# Fitting a minibinder to an HK97 gp10 family phage protein

A phenylalanine sits among leucines and isoleucines on the helices of our target, an HK97 gp10 family phage protein. Beside them runs a strand whose edge offers backbone hydrogen bonds. The starting design, a 70-residue minibinder, pairs its fifth strand with that edge and lays its sheet against the helices.

Target sequence: MYQIEIKGFAEFSRNLERAGGELEKKLNVAINKSISEISRNAKLKTPVRSGNLVKGYRTKYGNLEGVLANIVIYAPYVEYGTKRFSGRFYLKKGIELSMGKIESHFSKALDDVVVRISQL

Starting design: MPVAVILEPEPSPNRVSDRVRYVRYIDEDGRVVEAYAIYLGGDLWAIILVVDPDGRAREVRIAPVRFRRR

Predicted structure:
């Protein structure tokens, strides 16, 4: 199960209503950019020998949520490896390569909203 | 479905390389999950789930959460 407790999400949503939805819009942009960055870098690290592995990426976007998945059944075995071969860790490498930009996208989103609200 | 998870990263809000923590935790179903947590300020974190260790399809999920120690 790949889920995180969402207590902060509910409290966060109430704060968004106070701010008039601007933070929600900025964070949705940051999420979209972050998923795109991870997808690009993960694809660059994905082994091409497997044929269909790179074609298995799917994205879903919801409000304040982005998901990147690889729907190929054998994707976990290529990522982690088996007794017969070493893991490639293409998704992990893609995330790590993206980390600086992801951090910048979220920091910028929050900074922009804080500045706007404090201009009173 | 939401799963209750408690993450206890140590924040370092003023350095870009120090805002990210790699964490391993046990979800409500008893599974080991690996994630990256990005500190956004205050008690707000963005969570990037990395991998399902039980061999299912891999997901990366990004959502803002508030984190509580304990």
């Amino acid at each position: 199960m790949y889920q995180i407790e969402i207590k902060g999400f509910a409290e966060f949503s109430r704060n968004l209503e106070r701010a008039g939805g601007e933070l929600e819009k900025k964070l949705n942009v940051a999420i979209n950019k972050s998923i795109s960055e991870i997808s690009r870098n993960a694809k660059l690290k994905t082994p091409v020998r497997s044929g269909n592995l790179v074609k298995g990426y799917r994205t879903k976007y919801g409000n304040l949520e982005g998901v990147l998945a690889n729907i190929v059944i054998y994707a976990p075995y290529v990522e982690y490896g088996t007794k017969r071969f070493s893991g490639r860790f293409y998704l992990k490498k893609g995330i790590e390569l993206s980390m600086g930009k992801i951090e910048s996208h979220f920091s910028k989103a929050l900074d922009d909203v804080v500045v706007r609200i404090s201009q009173l | 479905m939401p799963v209750a998870v408690i993450l206890e990263p140590e924040p370092s809000p003023n350095r870009v390389s120090d805002r990210v923590r790699y964490v391993r935790y046990i979800d409500e179903d008893g599974r080991v999950v690996e994630a990256y947590a990005i500190y956004l300020g205050g008690d707000l974190w963005a969570i990037i789930l990395v991998v399902d260790p039980d061999g299912r399809a891999r997901e990366v999920r990004i959502a803002p959460v508030r984190f509580r120690r304990r």

Every structure here is computed, and every gain, loss or tie is an estimate rather than a measurement. Each mutant is built on the best sequence so far, the working design, and compared with it. Replacements come in groups, so their individual effects can only be inferred. Residues belong to the binder unless labelled as the target's.

## The paired strand and the helical face

Q: R61, on the fifth strand, forms a salt bridge with target E65 and touches target V67, while D52 and V65 make only glancing contact. Is the D52T, R61E, V65N mutant worse at binding than the starting design?

A: Yes, it is predicted to be worse. No reliable pose emerges, but a glutamate at 61 would plausibly repel target E65.

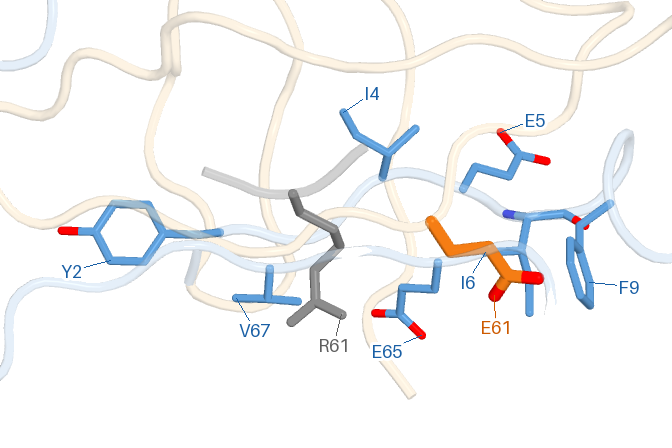
R61E laid onto the earlier pose near target E65 and V67, with the old side chain gray, the new one orange and target residues blue. Here and below, any dashes link polar atoms that lie close in one sampled model; the text follows the consensus of the predictions, so the two can differ.

Q: R19 hydrogen-bonds to target S107, L40 rests on target F106 and L110, and V60 meets target L91 and I95. How do R19N, L40V and V60R affect the bound state?

A: The modelled bound state is destabilised, and its geometry is uncertain. One likely cost is putting arginine's charge among hydrophobic side chains.

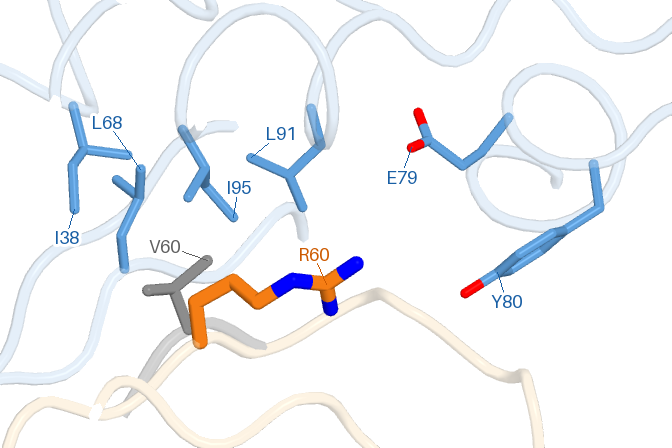
V60R beside target L68, L91 and I95.

Q: L44 lies against target F12, and R66 grazes target F9 and N15. What do L44F and R66I do to affinity?

A: Nothing meaningful; predicted affinity holds steady, and neither is kept. F44 reaches target F12 and N15, and I66 meets target K7, but contacts lost at I38 and V60 may offset this.

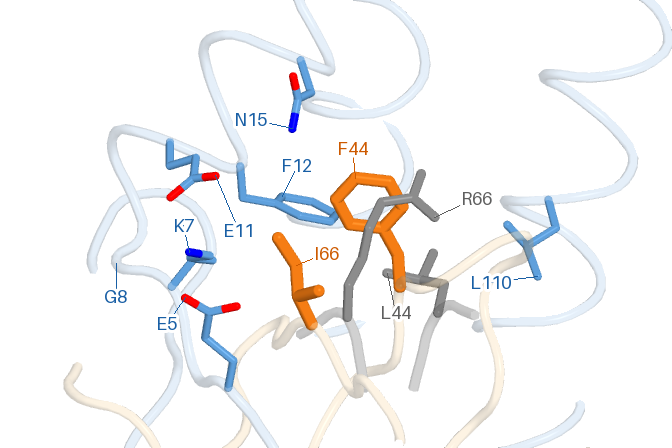
L44F and R66I with target K7, F12 and N15.

Q: L40, on the third strand, covers target F106 and L110, while loop residue P53 has no steady partner. Are L40S and P53Y tolerated without loss of affinity?

A: No, predicted affinity drops. The binder cannot be placed reliably, though polar serine may suit that oily patch poorly.

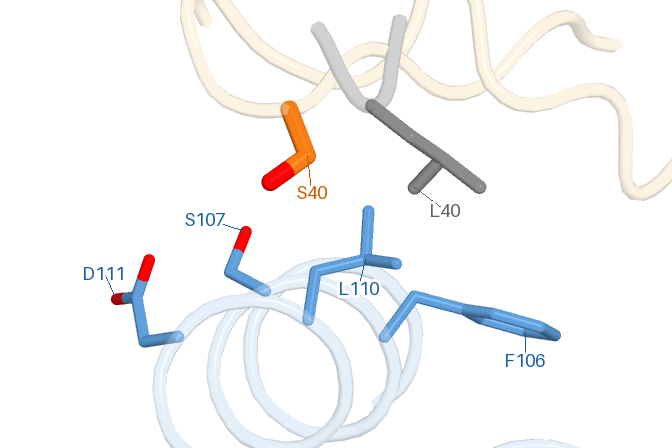
L40S laid onto the earlier pose near target F106 and L110.

Q: R15 has no steady contact, and I47 brushes target I4. Does binding survive R15K and I47V together with L40A, over target F106 and L110?

A: Yes, it is predicted to stay intact, and the starting design remains. A40 still touches target F106, and the pose shifts: V47 meets target I95 and I102, and E34 forms a salt bridge with target K92. These gains may balance packing lost elsewhere.

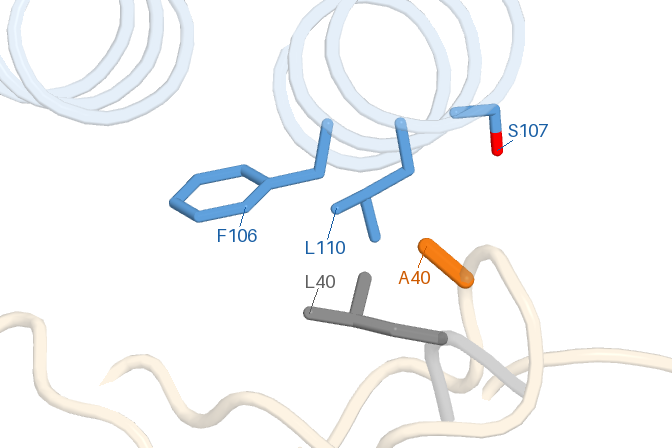
L40A with target F106, S107 and L110.

## The middle of the sheet and its edge

Q: I48, on the fourth strand, contacts target I95, M99 and I102, while loop residue N14 has no steady partner. What is the verdict on N14Y with I48V?

A: Favourable; predicted binding goes up, and this becomes the working design. The pose shifts, V48 retains target I95, and Y14 finds no lasting contact. A smaller side chain may let the sheet settle differently, but the contacts do not explain the gain.

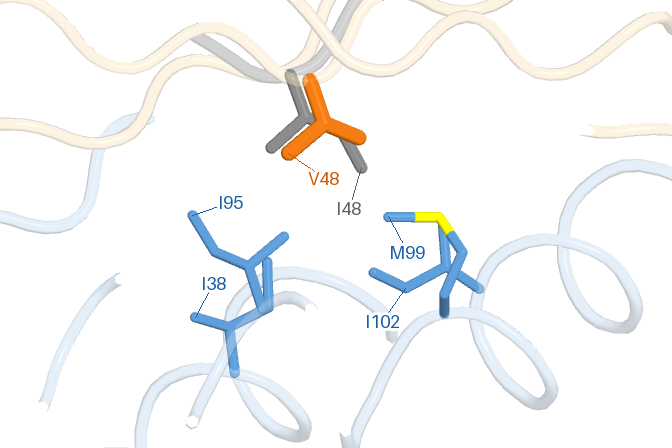
I48V among target I95, M99 and I102.

Q: V60 now sits against target I38 and I95, P64 touches target L64, and P2 has no steady contact. Is the P2V, V60F, P64N mutant worse at binding than the working design?

A: Yes, far worse by prediction, with no dependable pose. Phenylalanine may crowd the strand pairing at 60, and asparagine may be too polar at 64.

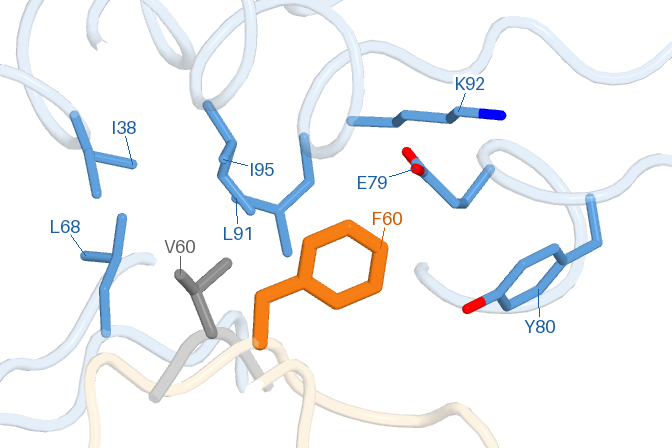
V60F among target I38, L68 and I95.

Q: I62 nestles among target I31, S34, I35 and F106, its backbone bonded to target G66. Y25 has no regular partner. How would you characterise the impact of Y25I and I62R?

A: The computed bound state is greatly destabilised. No clear pose results, and burying a charge in this mostly hydrophobic pocket is the likeliest cause.

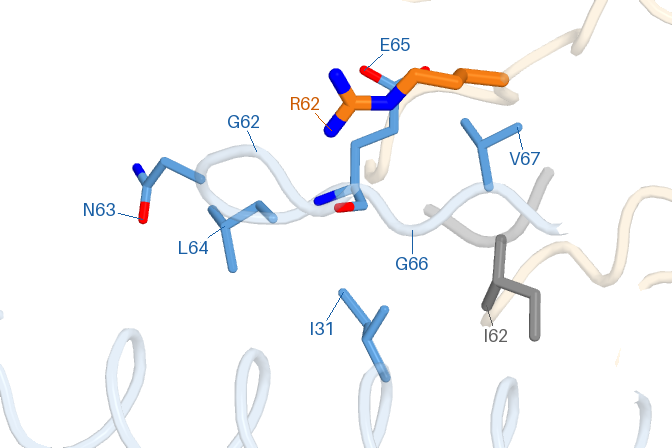
I62R laid onto the earlier pose near target I31 and G66.

Q: E59 lies across target V67 and A69, E8 skims target Y2, and I26 makes no steady contact. What do E8R, I26Q and E59R do to affinity?

A: They lower predicted affinity sharply and leave the pose unresolved. The contacts offer no clear reason, though the charge reversals or a disturbed binder fold could contribute.

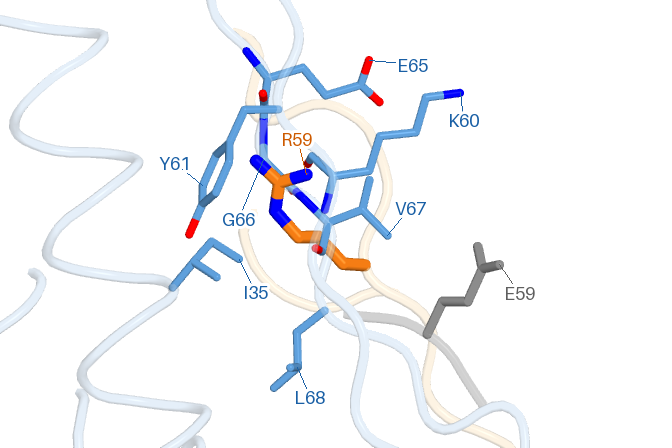
E59R laid onto the earlier pose near target K60, E65 and V67.

## The loops and the flanks of the sheet

Q: R56, in the loop before the fifth strand, lightly touches target V72, I73 and P76, while I6 has no steady partner. Are I6L and R56P tolerated?

A: Yes, predicted affinity even improves, and both are carried forward. P56 settles against target I73, while L6 gains no contact. Proline restricts the backbone and may hold this loop in a useful shape.

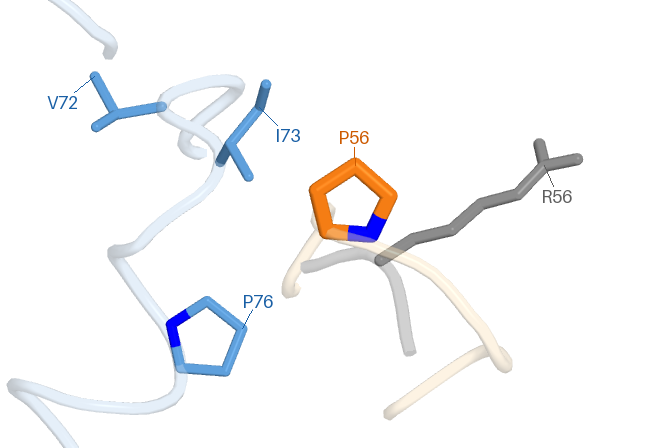
R56P beside target V72, I73 and P76.

Q: L40 contacts target F106 and L110, V50 grazes target I95, and P64 meets target L27 and L64. Does binding survive L40Y, V50Y and P64S intact?

A: No, it is predicted to weaken greatly. In a shifted pose, Y40 hydrogen-bonds to target D111, Y50 to target E79, and the S64 backbone to target L64. Those bonds may not repay the cost of fitting bulky rings and losing packing at 64.

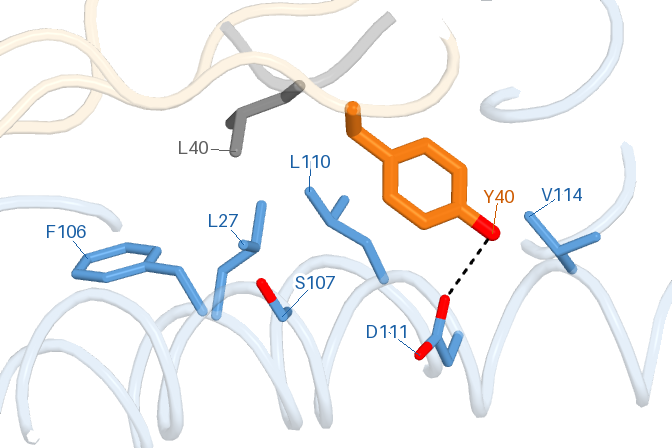
L40Y with target F106, L110 and D111.

Q: R19 touches target E103 and hydrogen-bonds to target S107. L40 covers target F106 and L110, and Y39 has no steady contact. What verdict do R19Y, Y39T and L40W earn?

A: Very unfavourable; computed binding falls steeply, and no trustworthy pose remains. Tryptophan may be too large at 40, and the hydrogen bond from 19 may be lost.

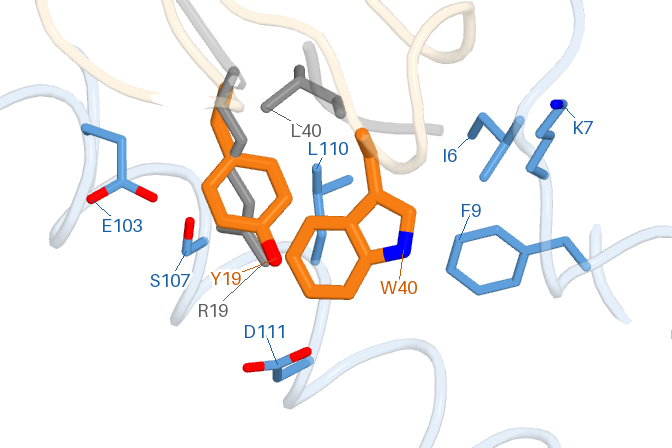
L40W and R19Y with target E103, S107 and L110.

Q: Y36 lies on target I95 and M99 and hydrogen-bonds to target E96, while R61 pairs with target E65. Is the Y36L, R61S mutant worse at binding than the working design?

A: Yes, it is predicted to be far worse. Its placement is uncertain, but leucine cannot supply tyrosine's hydrogen bond, nor serine the salt bridge, and either loss could matter.

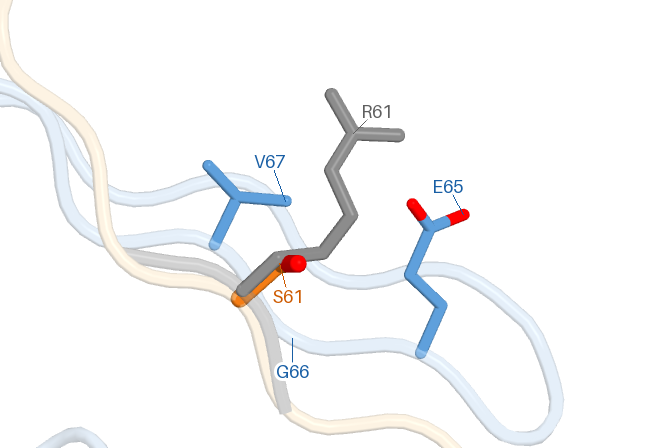
R61S opposite target E65, G66 and V67.

Q: V48 now only brushes target I38, I95 and M99, R61 faces target E65, and P64 rests on target L27 and L64. How do V48I, R61F and P64G affect the bound state?

A: It is strongly destabilised in the model, with no settled pose. Isoleucine at 48 is compatible with the starting pose, so suspicion falls more on the lost charge at 61 and the flexible glycine at 64.

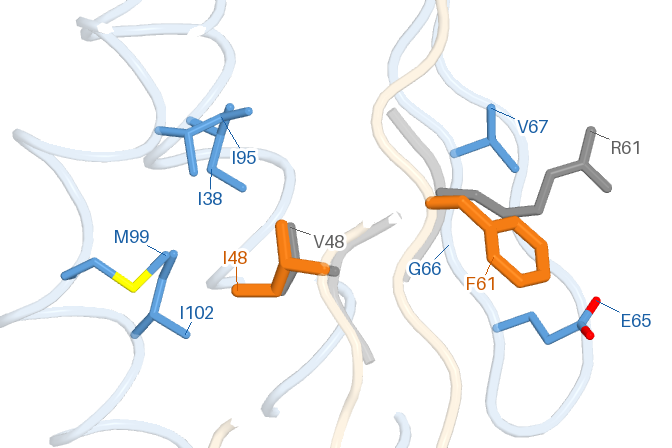
R61F and V48I with target E65, V67, I95 and M99.

Q: Y14 has no lasting contact, L40 sits on target F106 and L110, and P64 on target L27 and L64. What do Y14N, L40Y and P64Q do to affinity?

A: They cut expected affinity severely, and no convincing pose appears. As with L40Y and P64S earlier, a large ring at 40 accompanies a polar residue at 64, so their effects cannot be separated.

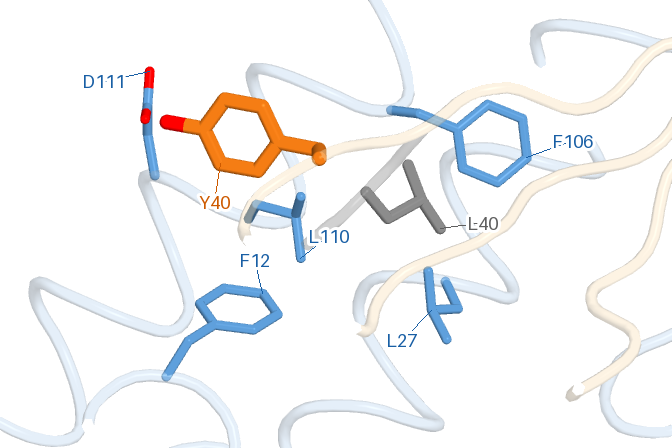
L40Y laid onto the earlier pose near target L27, F106 and L110.

## Along the fifth strand

Q: R58 bonds to target N70 through its backbone and also contacts target Y80 and L91. E59 touches target V67 and A69. Are R58A and E59Y tolerated?

A: Yes, with predicted affinity about unchanged, so the working design stays. The pose is different, however: A58 bonds to the backbone of target L68 and meets target I38, L91 and I95, while Y59 touches target V67. The strand appears to slide, putting alanine where V60 normally sits.

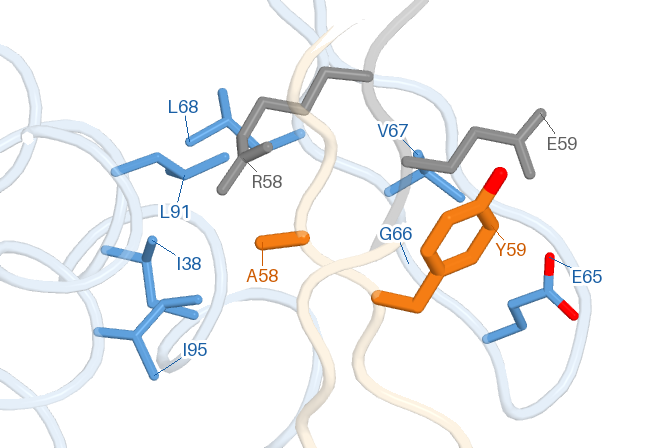
R58A and E59Y near target V67, L68 and I95, with the old binder laid onto the new pose.

Q: I62 fills the pocket lined by target I31, S34, I35 and F106, and P64 touches target L27 and L64. Does binding survive I62L and P64E intact?

A: No, modelled binding weakens drastically, leaving the pose in doubt. Leucine branches differently and may fit poorly, but a charge beside the target's leucines could equally be responsible.

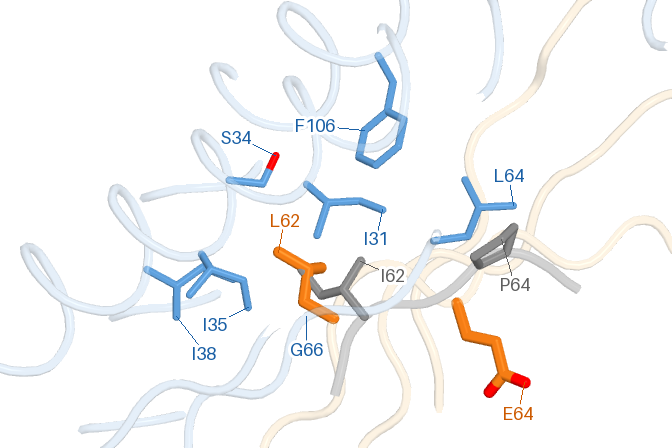
I62L and P64E with target I31, I35, L64 and F106.

Q: V50 just reaches target I95, R58 contacts target N70, Y80 and L91, and P64 meets target L27 and L64. What is the verdict on V50L, R58N and P64I?

A: Favourable; predicted binding rises, and all three join the working design. L50 reaches target L91, and N58 keeps the backbone bond to target N70. I64 touches target L27, I31 and L64, and bonds to the backbone of target L64. Isoleucine offers both a hydrophobic side chain and the backbone NH that proline lacks. Serine makes a backbone bond here too, in a far poorer mutant, which suggests that packing also matters.

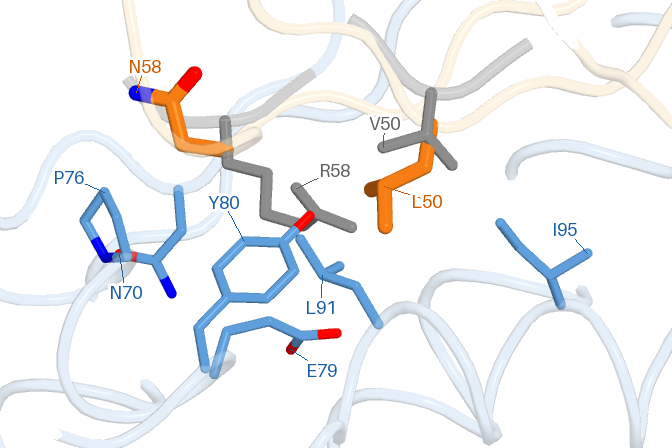
R58N and V50L with target N70, Y80 and L91.

Q: A63 grazes target L64 and E65, while loop residues A4 and G55 have no steady partners. Is the A4P, G55S, A63R mutant worse at binding than the working design?

A: No, it is predicted to be better, and all three are kept. R63 lies against target E65, where its positive charge may help. P4 and S55 make no steady contact, but M1 now meets target L23, E24 and L27, perhaps because proline redirects the start of the chain.

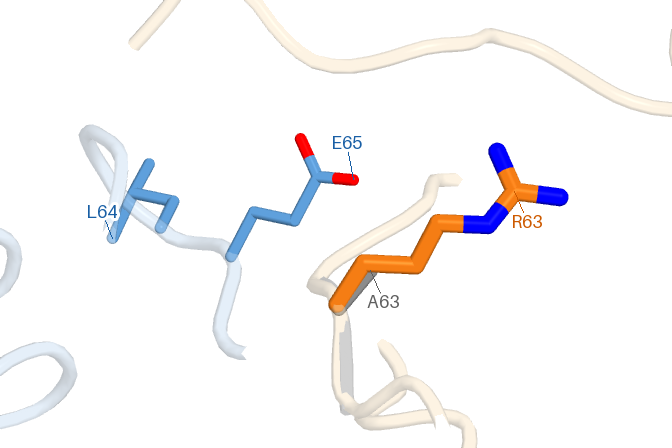
A63R beside target L64 and E65.

## The whole interface

That last mutant is the best overall and is predicted to bind far better than the starting design. It carries A4P, I6L, N14Y, I48V, V50L, G55S, R56P, R58N, A63R and P64I.

Final design: MPVPVLLEPEPSPYRVSDRVRYVRYIDEDGRVVEAYAIYLGGDLWAIVLLVDPDSPANEVRIRIVRFRRR

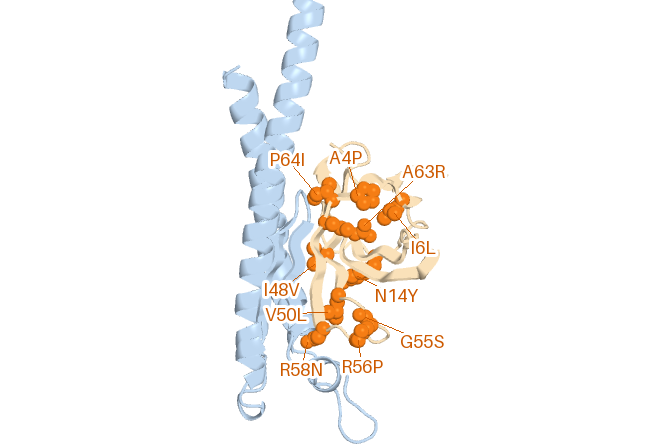
The final complex, with the target pale blue, the binder pale orange and side chains that differ from the start as orange spheres.

The predictions favour a binder strand whose backbone, at 58, 60, 62 and 64, pairs with target N70, L68, G66 and L64. Branched hydrophobic side chains, as in V60, I62 and I64, suit the side facing the helices, and arginines at 61 and 63 suit the side near target E65. Across the sheet, they favour Y36, I38, L40 and L50 covering the target's hydrophobic surface from L91 to F106, with R19 hydrogen-bonding to target S107 at the rim.

With the caution that no replacement is tested alone, the predictions argue against charge at 60 or 62, large rings at 40 or 60, polar residues or glycine at 64, and giving up the arginine at 61.